# Interface changes in an antibody Fv against a Paenibacillus Tox-PL domain

The starting antibody covered a surface of the Paenibacillus Tox-PL domain-containing protein formed by two helices, an intervening strand and adjoining loops. All structures and effects on binding described here were computed, not measured.

Target: MHEKNPETIPDQNCTLCTIAGLHIPALTPYQVFEQTGYMDGPPHDSEAISAMLVTMKMSDGSYERFATLEEAERAMLQFGDNQKFCVGYASDQDVGHMVAAQKAMGGMYYYDFQNSTHAQLPTSTGYKFYVWPIYS

Starting Fv: VH: EVKLEESGAELVRPGASVTLSCAASGYTFTDSLMHWVKQPPVGGLEWIGTLHPRVGYTAYNQNFKGRATLTADKSSSTAYMELRSLTSEDSAVYYCTRRDDDEDSEYLSNALYYWGQGTSVTVSS VL: DIQMTQSPSSLSASLGGKVTITCQSSQDNSFMYGWYQHKPGKGPRLLIHYFDRLEPDIPSRFSGSGSGRDYSFSISNLEPEDTATYYCLQRYRALRTFGAGTKLELK

The predicted pose of the binder on its target:
């Protein structure tokens, strides 16, 4: 469930879960909600996500947007090994989702902290991908 | 459409402070980082710092940390840079700059697409 | 500390020719924030965002490439208007660092 009512169910909010899971030390989605006041901000609301990451001291809020997964991966692969990212994706037909990403062993690995599973990202046309590098 | 209008030229004494302004229009001021860049008469471009206008986050180049302060006034959509303890080495053109946030663009990045016209600061005795 | 090594610092080239400028980062975990042209009396102009994405109104004779820490910028079919100083920009965490610049003169 993507943030239709994040105040009621923080551990059902993909953005809160991803930020919480990437934070060092790890936090709960409720703790991220308490610190940021995040009430509205679906995964495609890049400015809200940037503000949350800045508040959590995990990023300066900068992000890149890509028209395809291939372009996003090529960009992330330019970073060194173990670099972590928040990756959001959305389309006109899909309000979107957010996952954690990490470069390791020359490839990109995705984890969905909301659903506690490895993720596969869409390759269909119409999606945009939002990539926030995360401080280590 | 997007405009960054910087304040006028400054002639100042060594040891003084100066505050430069950058009035933004044509976009939602709080939606984008604002950067400041120095162009000395000799040498190349140098990043000074970055401000997130919504949350007030700042980051500074170590060469300016402690002497530069970035602020913003959200009600006037204006970014400010105060530079203190000026020396002749601070004589330069100073730019405010930001990325392109056009959602209809095929390409989006944090590259510095929009630039102000520059403010000349001359430090002399 | 981050260091950007931009080479060469200056060059002279003939009209219609080709030049290549390089930037090398001292750091992994960095992101290229483009290639810029700067002419006296004007503000800097973004030519290529990222490391290889040509801005819409920039002629296709400009190009960028790279991987890892090594990035290249080329201008082919050189024209008199290409006389300028060129910079790369890199981000590492919260830090942004310009290369030292390459002054290009056409004969």
């Amino acid at each position: 469930m993507h943030e239709k009512n994040p105040e009621t169910i923080p551990d059902q909010n993909c953005t809160l879960c991803t930020i919480a899971g990437l934070h060092i030390p790890a936090l709960t989605p409720y703790q991220v909600f308490e610190q940021t006041g995040y009430m509205d901000g679906p995964p495609h609301d890049s400015e809200a996500i940037s503000a949350m990451l800045v508040t959590m001291k995990m990023s300066d809020g900068s992000y890149e947007r890509f028209a395809t997964l291939e372009e996003a991966e090529r960009a992330m692969l330019q970073f060194g090994d173990n670099q972590k990212f928040c990756v959001g994706y959305a389309s006109d037909q899909d309000v979107g989702h957010m996952v954690a990403a990490q470069k390791a062993m020359g490839g990109m690995y995705y984890y969905d902290f909301q659903n506690s599973t490895h993720a596969q990202l869409p390759t269909s046309t119409g999606y945009k991908f939002y990539v926030w590098p995360i401080y280590s | 459409e997007v405009k960054l209008e910087e304040s006028g030229a400054e002639l100042v004494r060594p040891g003084a402070s100066v505050t430069l302004s950058c009035a933004a229009s044509g976009y939602t001021f709080t939606d984008s980082l604002m950067h400041w860049v120095k162009q000395p008469p000799v040498g190349g471009l140098e990043w000074i710092g970055t401000l997130h206008p919504r949350v007030g986050y700042t980051a500074y180049n170590q060469n300016f940390k402690g002497r530069a302060t970035l602020t913003a006034d959200k009600s006037s959509s204006t970014a400010y840079m105060e530079l203190r303890s000026l020396t002749s080495e601070d004589s330069a053109v100073y730019y405010c700059t930001r990325r392109d946030d056009d959602e209809d663009s095929e390409y989006l990045s944090n590259a510095l697409y929009y630039w102000g016209q520059g403010t000349s600061v001359t430090v002399s005795s | 500390d981050i260091q950007m090594t931009q080479s060469p610092s200056s060059l002279s080239a003939s009209l219609g020719g080709k030049v290549t400028i390089t930037c090398q980062s001292s750091q992994d975990n960095s992101f290229m924030y483009g290639w810029y042209q700067h002419k006296p009396g004007k503000g800097p102009r973004l030519l290529i965002h990222y490391f290889d994405r040509l801005e819409p109104d920039i002629p296709s004779r400009f190009s960028g490439s790279g991987s890892g820490r090594d990035y290249s910028f080329s201008i082919s079919n050189l024209e008199p208007e290409d006389t300028a100083t060129y910079y790369c920009l890199q981000r590492y965490r919260a830090l942004r660092t310009f290369g030292a610049g390459t002054k290009l003169e056409l004969k």

Residues are numbered sequentially along each chain. The heavy chain faced target Glu47, Ala51, Val54 and Ser62 to Arg65, while the light chain reached from target Arg74 to Gly80 and across to Asp60 and Tyr135. Each trial was compared with the parent sequence, the best design up to that point.

## 1. Heavy Glu103Gln

In CDR-H3, heavy Glu103 formed a salt bridge with target Arg65 and backbone hydrogen bonds to target Arg65 and Lys128. Removing its charge left predicted binding about the same, and the parent sequence was retained. Glutamine only grazed Arg65, suggesting that the salt bridge contributed little overall.

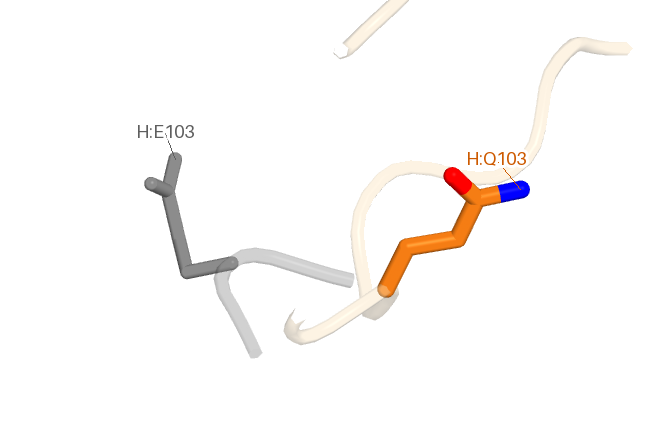
Heavy Glu103Gln with the old binder laid onto the new pose, the old side chain gray and the new orange; target residues, blue in close-ups, are too distant to appear. The close-ups each come from a single predicted structure, whose polar contacts are dashed; only those that persist from model to model count as bonds in the text.

## 2. Heavy Leu33Met, Tyr57Val and Asp101Tyr with light Arg93Lys

Heavy Leu33 rested on target Ser62, heavy Tyr57 contacted target Val54 and Asp60 and hydrogen-bonded to Tyr135, and heavy Asp101 lay near target Glu47. Light Arg93 leaned against target Tyr135.

The combination was predicted to improve binding and became the parent sequence. Met33 and Lys93 kept their predecessors' partners, Val57 retained only Val54, and Tyr101 brushed target Tyr63 and Arg65. Both Asp101 and heavy Asp31 ceased to confront Glu47 with a like charge. Reduced repulsion may explain the gain, although no change was isolated.

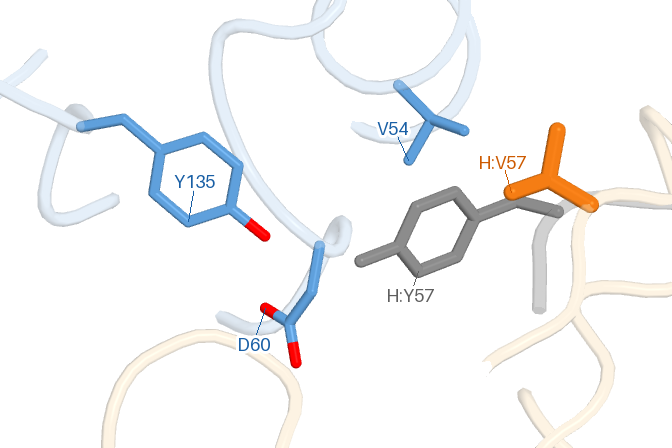
Heavy Tyr57Val with target Val54, Asp60 and Tyr135.

## 3. Light Asn29Val and Arg53Lys

Light Asn29 hydrogen-bonded to the backbone of target Gly80, while light Arg53 paired with target Glu71 near the like-charged Arg74. The variant underperformed in silico and was discarded. Lys53 preserved both charge interactions, but Val29, lacking a polar side chain, scarcely reached Gly80. The lost hydrogen bond was the likelier cause, though the changes were not separated.

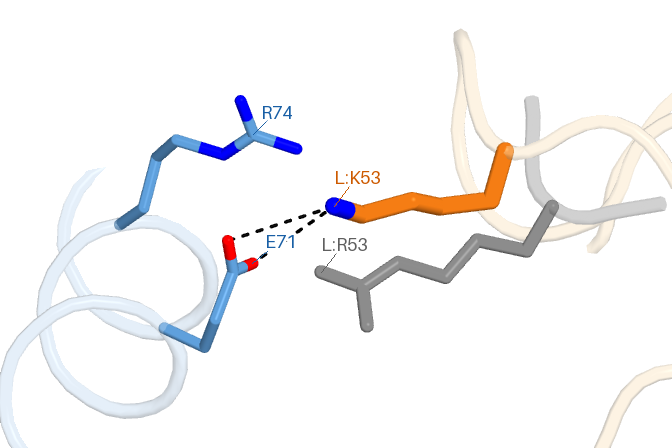
Light Arg53Lys with target Glu71 and Arg74.

## 4. Heavy Asp31Tyr

Heavy Asp31, in CDR-H1, lay against target Glu47. Tyrosine made no appreciable difference to predicted binding and was not adopted. It met the same glutamate, and since Asp31 showed no close repulsion in this parent sequence, there may have been little to relieve.

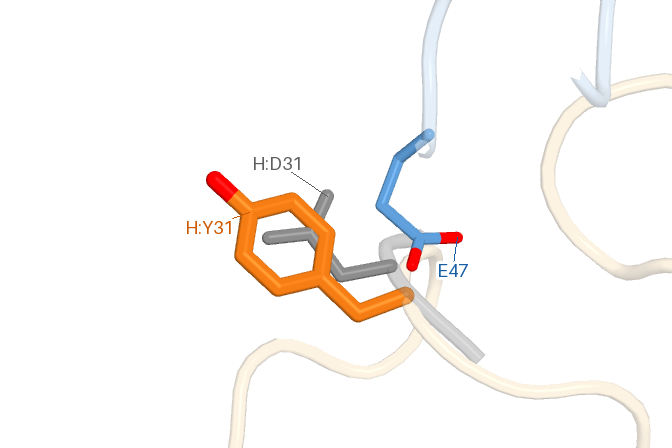
Heavy Asp31Tyr with target Glu47.

## 5. Heavy Glu106Tyr and light Lys93Arg

Heavy Glu106 contacted target Ala67, including through a hydrogen bond between their backbones, and light Lys93 rested on target Tyr135. The pair was predicted to impair binding severely and was rejected. The complex could not be modelled reliably, so contacts offered no explanation. Because the starting design had accommodated Arg93, suspicion fell on the bulky Tyr106, without proof.

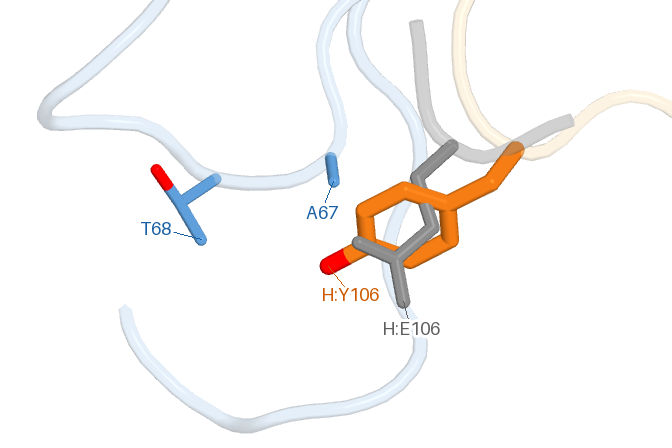
Heavy Glu106Tyr with target Ala67 and Thr68.

## 6. Heavy Ser32Gly

Heavy Ser32, in CDR-H1, made only marginal contact with target Glu47. The glycine variant was predicted to bind more tightly and replaced the parent sequence. Its backbone now hydrogen-bonded to Glu47, perhaps because losing the side chain let the loop approach or turn toward the carboxylate. The gain came even though heavy Asp31 again lay close to that negative charge.

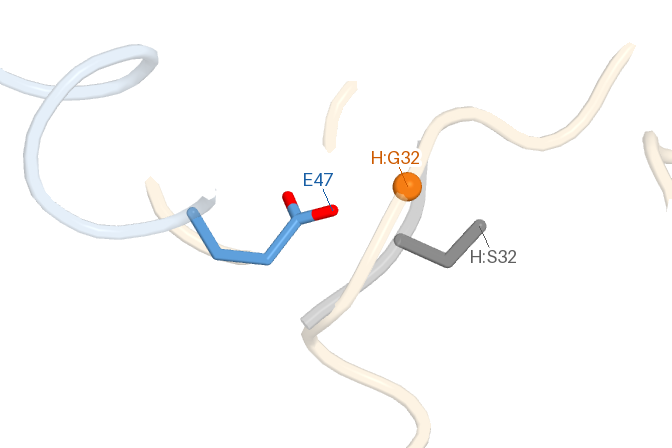
Heavy Ser32Gly with target Glu47.

## 7. Heavy Arg54Tyr

In CDR-H2, heavy Arg54 lay against target Glu47. With tyrosine there, the design was predicted to bind more weakly and was set aside. The ring touched target Glu47 and Ala51 and the side chain hydrogen-bonded to target Tyr38, so added contacts were not enough. Arginine's positive charge may have suited the acidic neighbourhood of target Asp40, Asp45 and Glu47, even without a salt bridge.

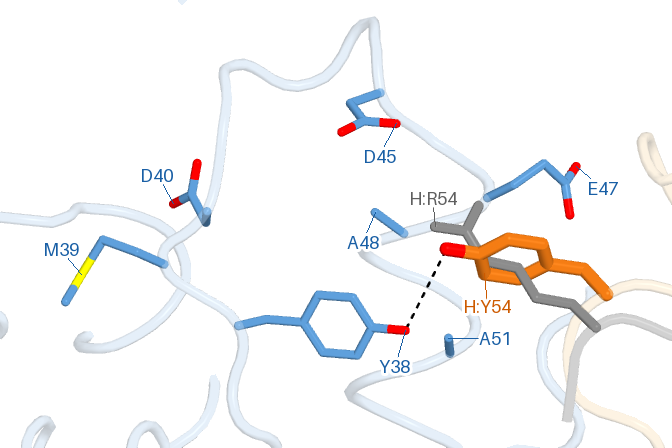
Heavy Arg54Tyr with target residues including Tyr38, Glu47 and Ala51.

## 8. Heavy Arg54Ala

The same heavy Arg54, adjoining target Glu47, was next shortened to alanine. This change was predicted to impair binding, and arginine stayed. Ala54 had no lasting contact with the target. The underperformance of both a large and a small neutral residue pointed to charge more than size.

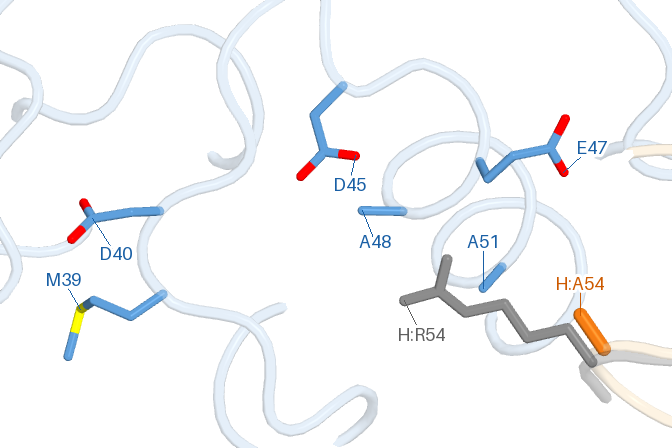
Heavy Arg54Ala with target residues including Asp40, Asp45 and Glu47.

## 9. Heavy Leu108Ile and Ser109His

Heavy Leu108 sat against target Tyr63 and Arg65, its backbone hydrogen-bonded to that of Arg65, while heavy Ser109 skimmed target Glu64. The variant performed like the parent sequence in silico and was not kept. Both new residues reproduced these contacts, as might be expected for a leucine isomer and a peripheral position. Heavy Arg99 lost its hydrogen bonds to Tyr63 without evident net cost.

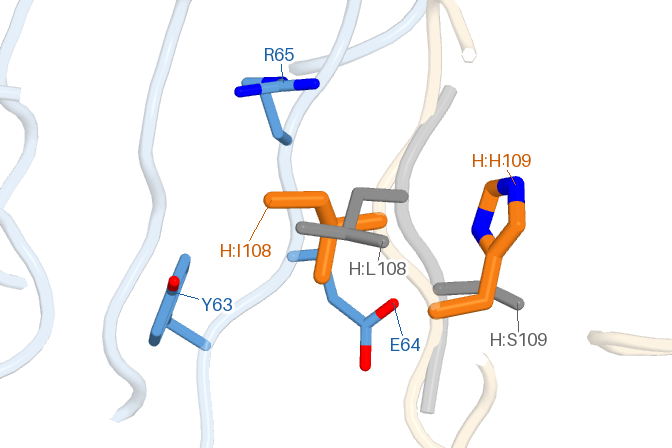
Heavy Leu108Ile and Ser109His with target Tyr63, Glu64 and Arg65.

## 10. Light Arg96Leu

Light Arg96, in CDR-L3, formed a salt bridge with target Asp60. Predicted binding was essentially unchanged with leucine, and the parent sequence stood. Leu96 made no persistent target contact, so this charge pair appeared dispensable, possibly because its attraction barely repaid the cost of displacing water.

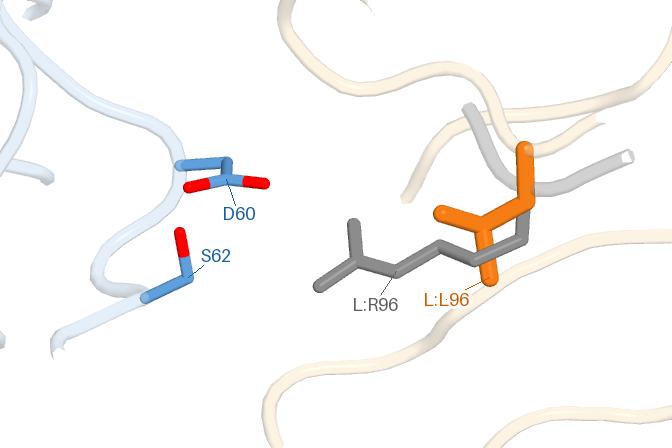
Light Arg96Leu with target Asp60 and Ser62.

## 11. Heavy Asp31Tyr and Pro53Ile

Heavy Asp31 now touched target Glu47 with their negative charges close together, whereas heavy Pro53 had no stable target partner. Together, the changes outperformed the parent sequence in silico and were carried forward.

Tyr31 kept the contact without the repulsion. Ile53 remained off the target, but neighbouring heavy His52 gained contact with target Val54. Tyrosine alone had been neutral before Gly32 was introduced, so the gain could reflect its new context, a CDR-H2 loop freed from proline's constraint, or both.

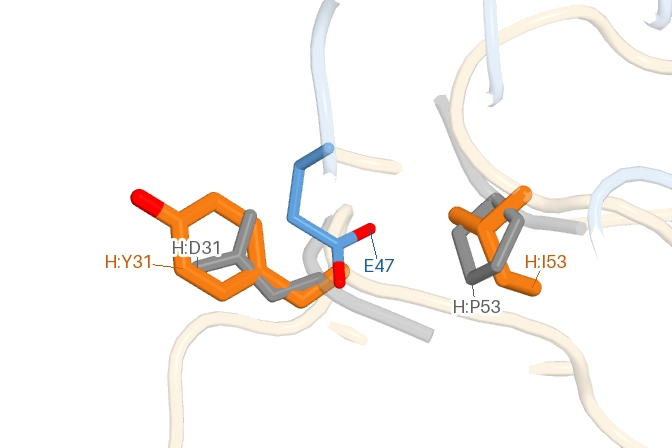
Heavy Asp31Tyr and Pro53Ile with target Glu47.

## 12. Heavy Ser105Glu

Heavy Ser105 made a backbone hydrogen bond to target Arg65. Glutamate neither improved nor impaired predicted binding and was not retained. The bond persisted and no salt bridge formed, consistent with an interaction that depended little on the side chain.

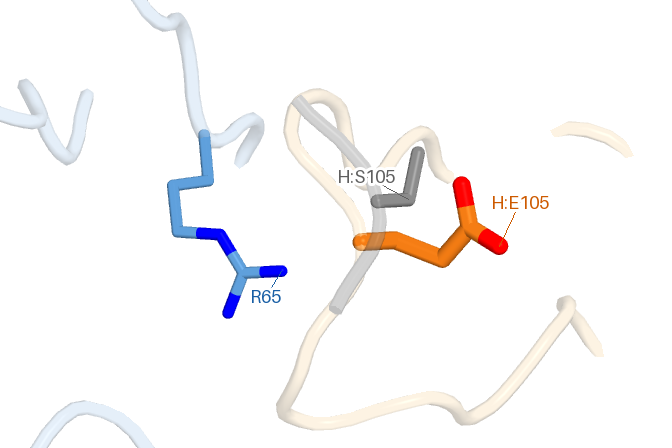
Heavy Ser105Glu with target Arg65.

## 13. Heavy Ser105Gly, Tyr107Gly and Asn110Tyr with light Tyr33Met

Heavy Ser105 bonded to target Arg65, and heavy Tyr107 lay against target Phe66 and Glu71. Heavy Asn110 touched target Ser62 and hydrogen-bonded to Glu64 and the Tyr63 backbone, while light Tyr33 grazed Ser62 and Glu64.

Predicted to bind more weakly, this variant was dropped. Gly105 drifted toward target Glu47, Gly107 made a backbone hydrogen bond to Tyr63, Tyr110 only skimmed the target, and Met33 lost touch. Heavy Asp102 and Glu106 gained salt bridges to Arg65, but backbone bonds to it disappeared. The flexible glycines and the loss of asparagine's amide may have unsettled CDR-H3, though no single change could be blamed.

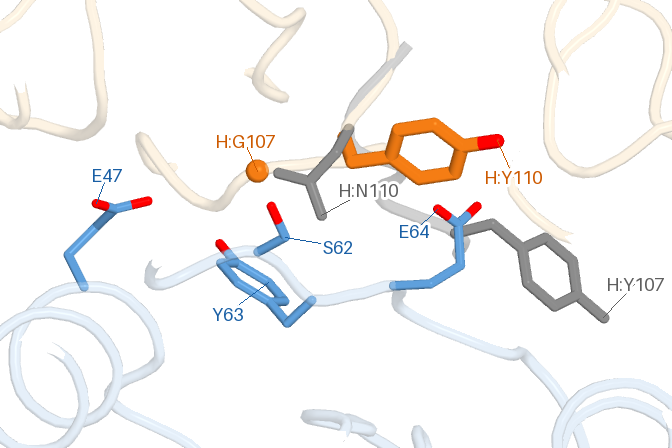
Heavy Tyr107Gly and Asn110Tyr with target Glu47, Ser62, Tyr63 and Glu64, the old binder laid onto the new pose.

## 14. Heavy Glu106Leu

Heavy Glu106 rested on target Ala67. The leucine variant was predicted to bind about as tightly as the parent sequence, which was kept. Leu106 preserved the contact, suggesting that no charge was needed here and that the earlier Tyr106 variant had suffered for another reason.

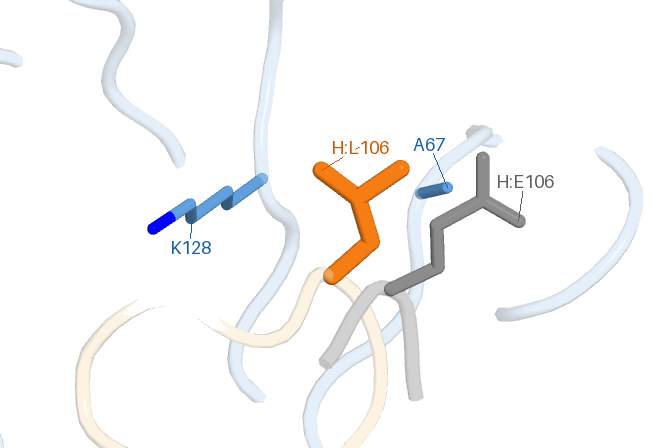
Heavy Glu106Leu with target Ala67 and Lys128.

## The resulting design and the target's preferences

The best design came from trial 11. It carried heavy Asp31Tyr, Ser32Gly, Leu33Met, Pro53Ile, Tyr57Val and Asp101Tyr with light Arg93Lys, and was predicted to bind far more tightly than the start, through a confidently modelled interface.

Final Fv: VH: EVKLEESGAELVRPGASVTLSCAASGYTFTYGMMHWVKQPPVGGLEWIGTLHIRVGVTAYNQNFKGRATLTADKSSSTAYMELRSLTSEDSAVYYCTRRDYDEDSEYLSNALYYWGQGTSVTVSS VL: DIQMTQSPSSLSASLGGKVTITCQSSQDNSFMYGWYQHKPGKGPRLLIHYFDRLEPDIPSRFSGSGSGRDYSFSISNLEPEDTATYYCLQRYKALRTFGAGTKLELK

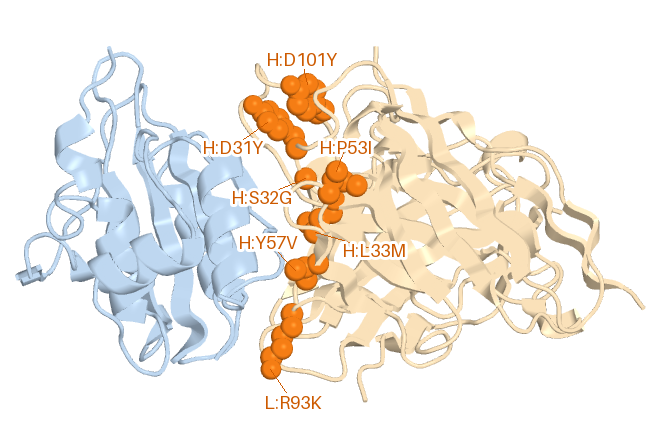
The final complex, with the target pale blue, the binder pale orange and side chains differing from the start as orange spheres.

Around target Glu47, the predictions favored glycine at heavy 32, arginine at heavy 54 and, within combined changes, tyrosine instead of aspartate at heavy 31 and 101. Heavy Arg99 supplied the salt bridge to Glu47, and heavy His52, Val55 and Val57 covered the nonpolar patch at target Ala51 and Val54.

Along target Ser62 to Ala67, they favored a CDR-H3 that kept its backbone bonding to Arg65, with an aliphatic residue at heavy 108 and probably Tyr107 and Asn110. On the light chain, Asn29 appeared worth preserving for target Gly80, beside the aromatic contact of Phe31 with target Ala75 and Phe79. The charges at heavy 103, heavy 106 and light 96 were individually dispensable. The predictions argued against neutral replacements for heavy Arg54 and, less directly, against acidic residues beside target Glu47, tyrosine at heavy 106 and extensive remodelling of CDR-H3.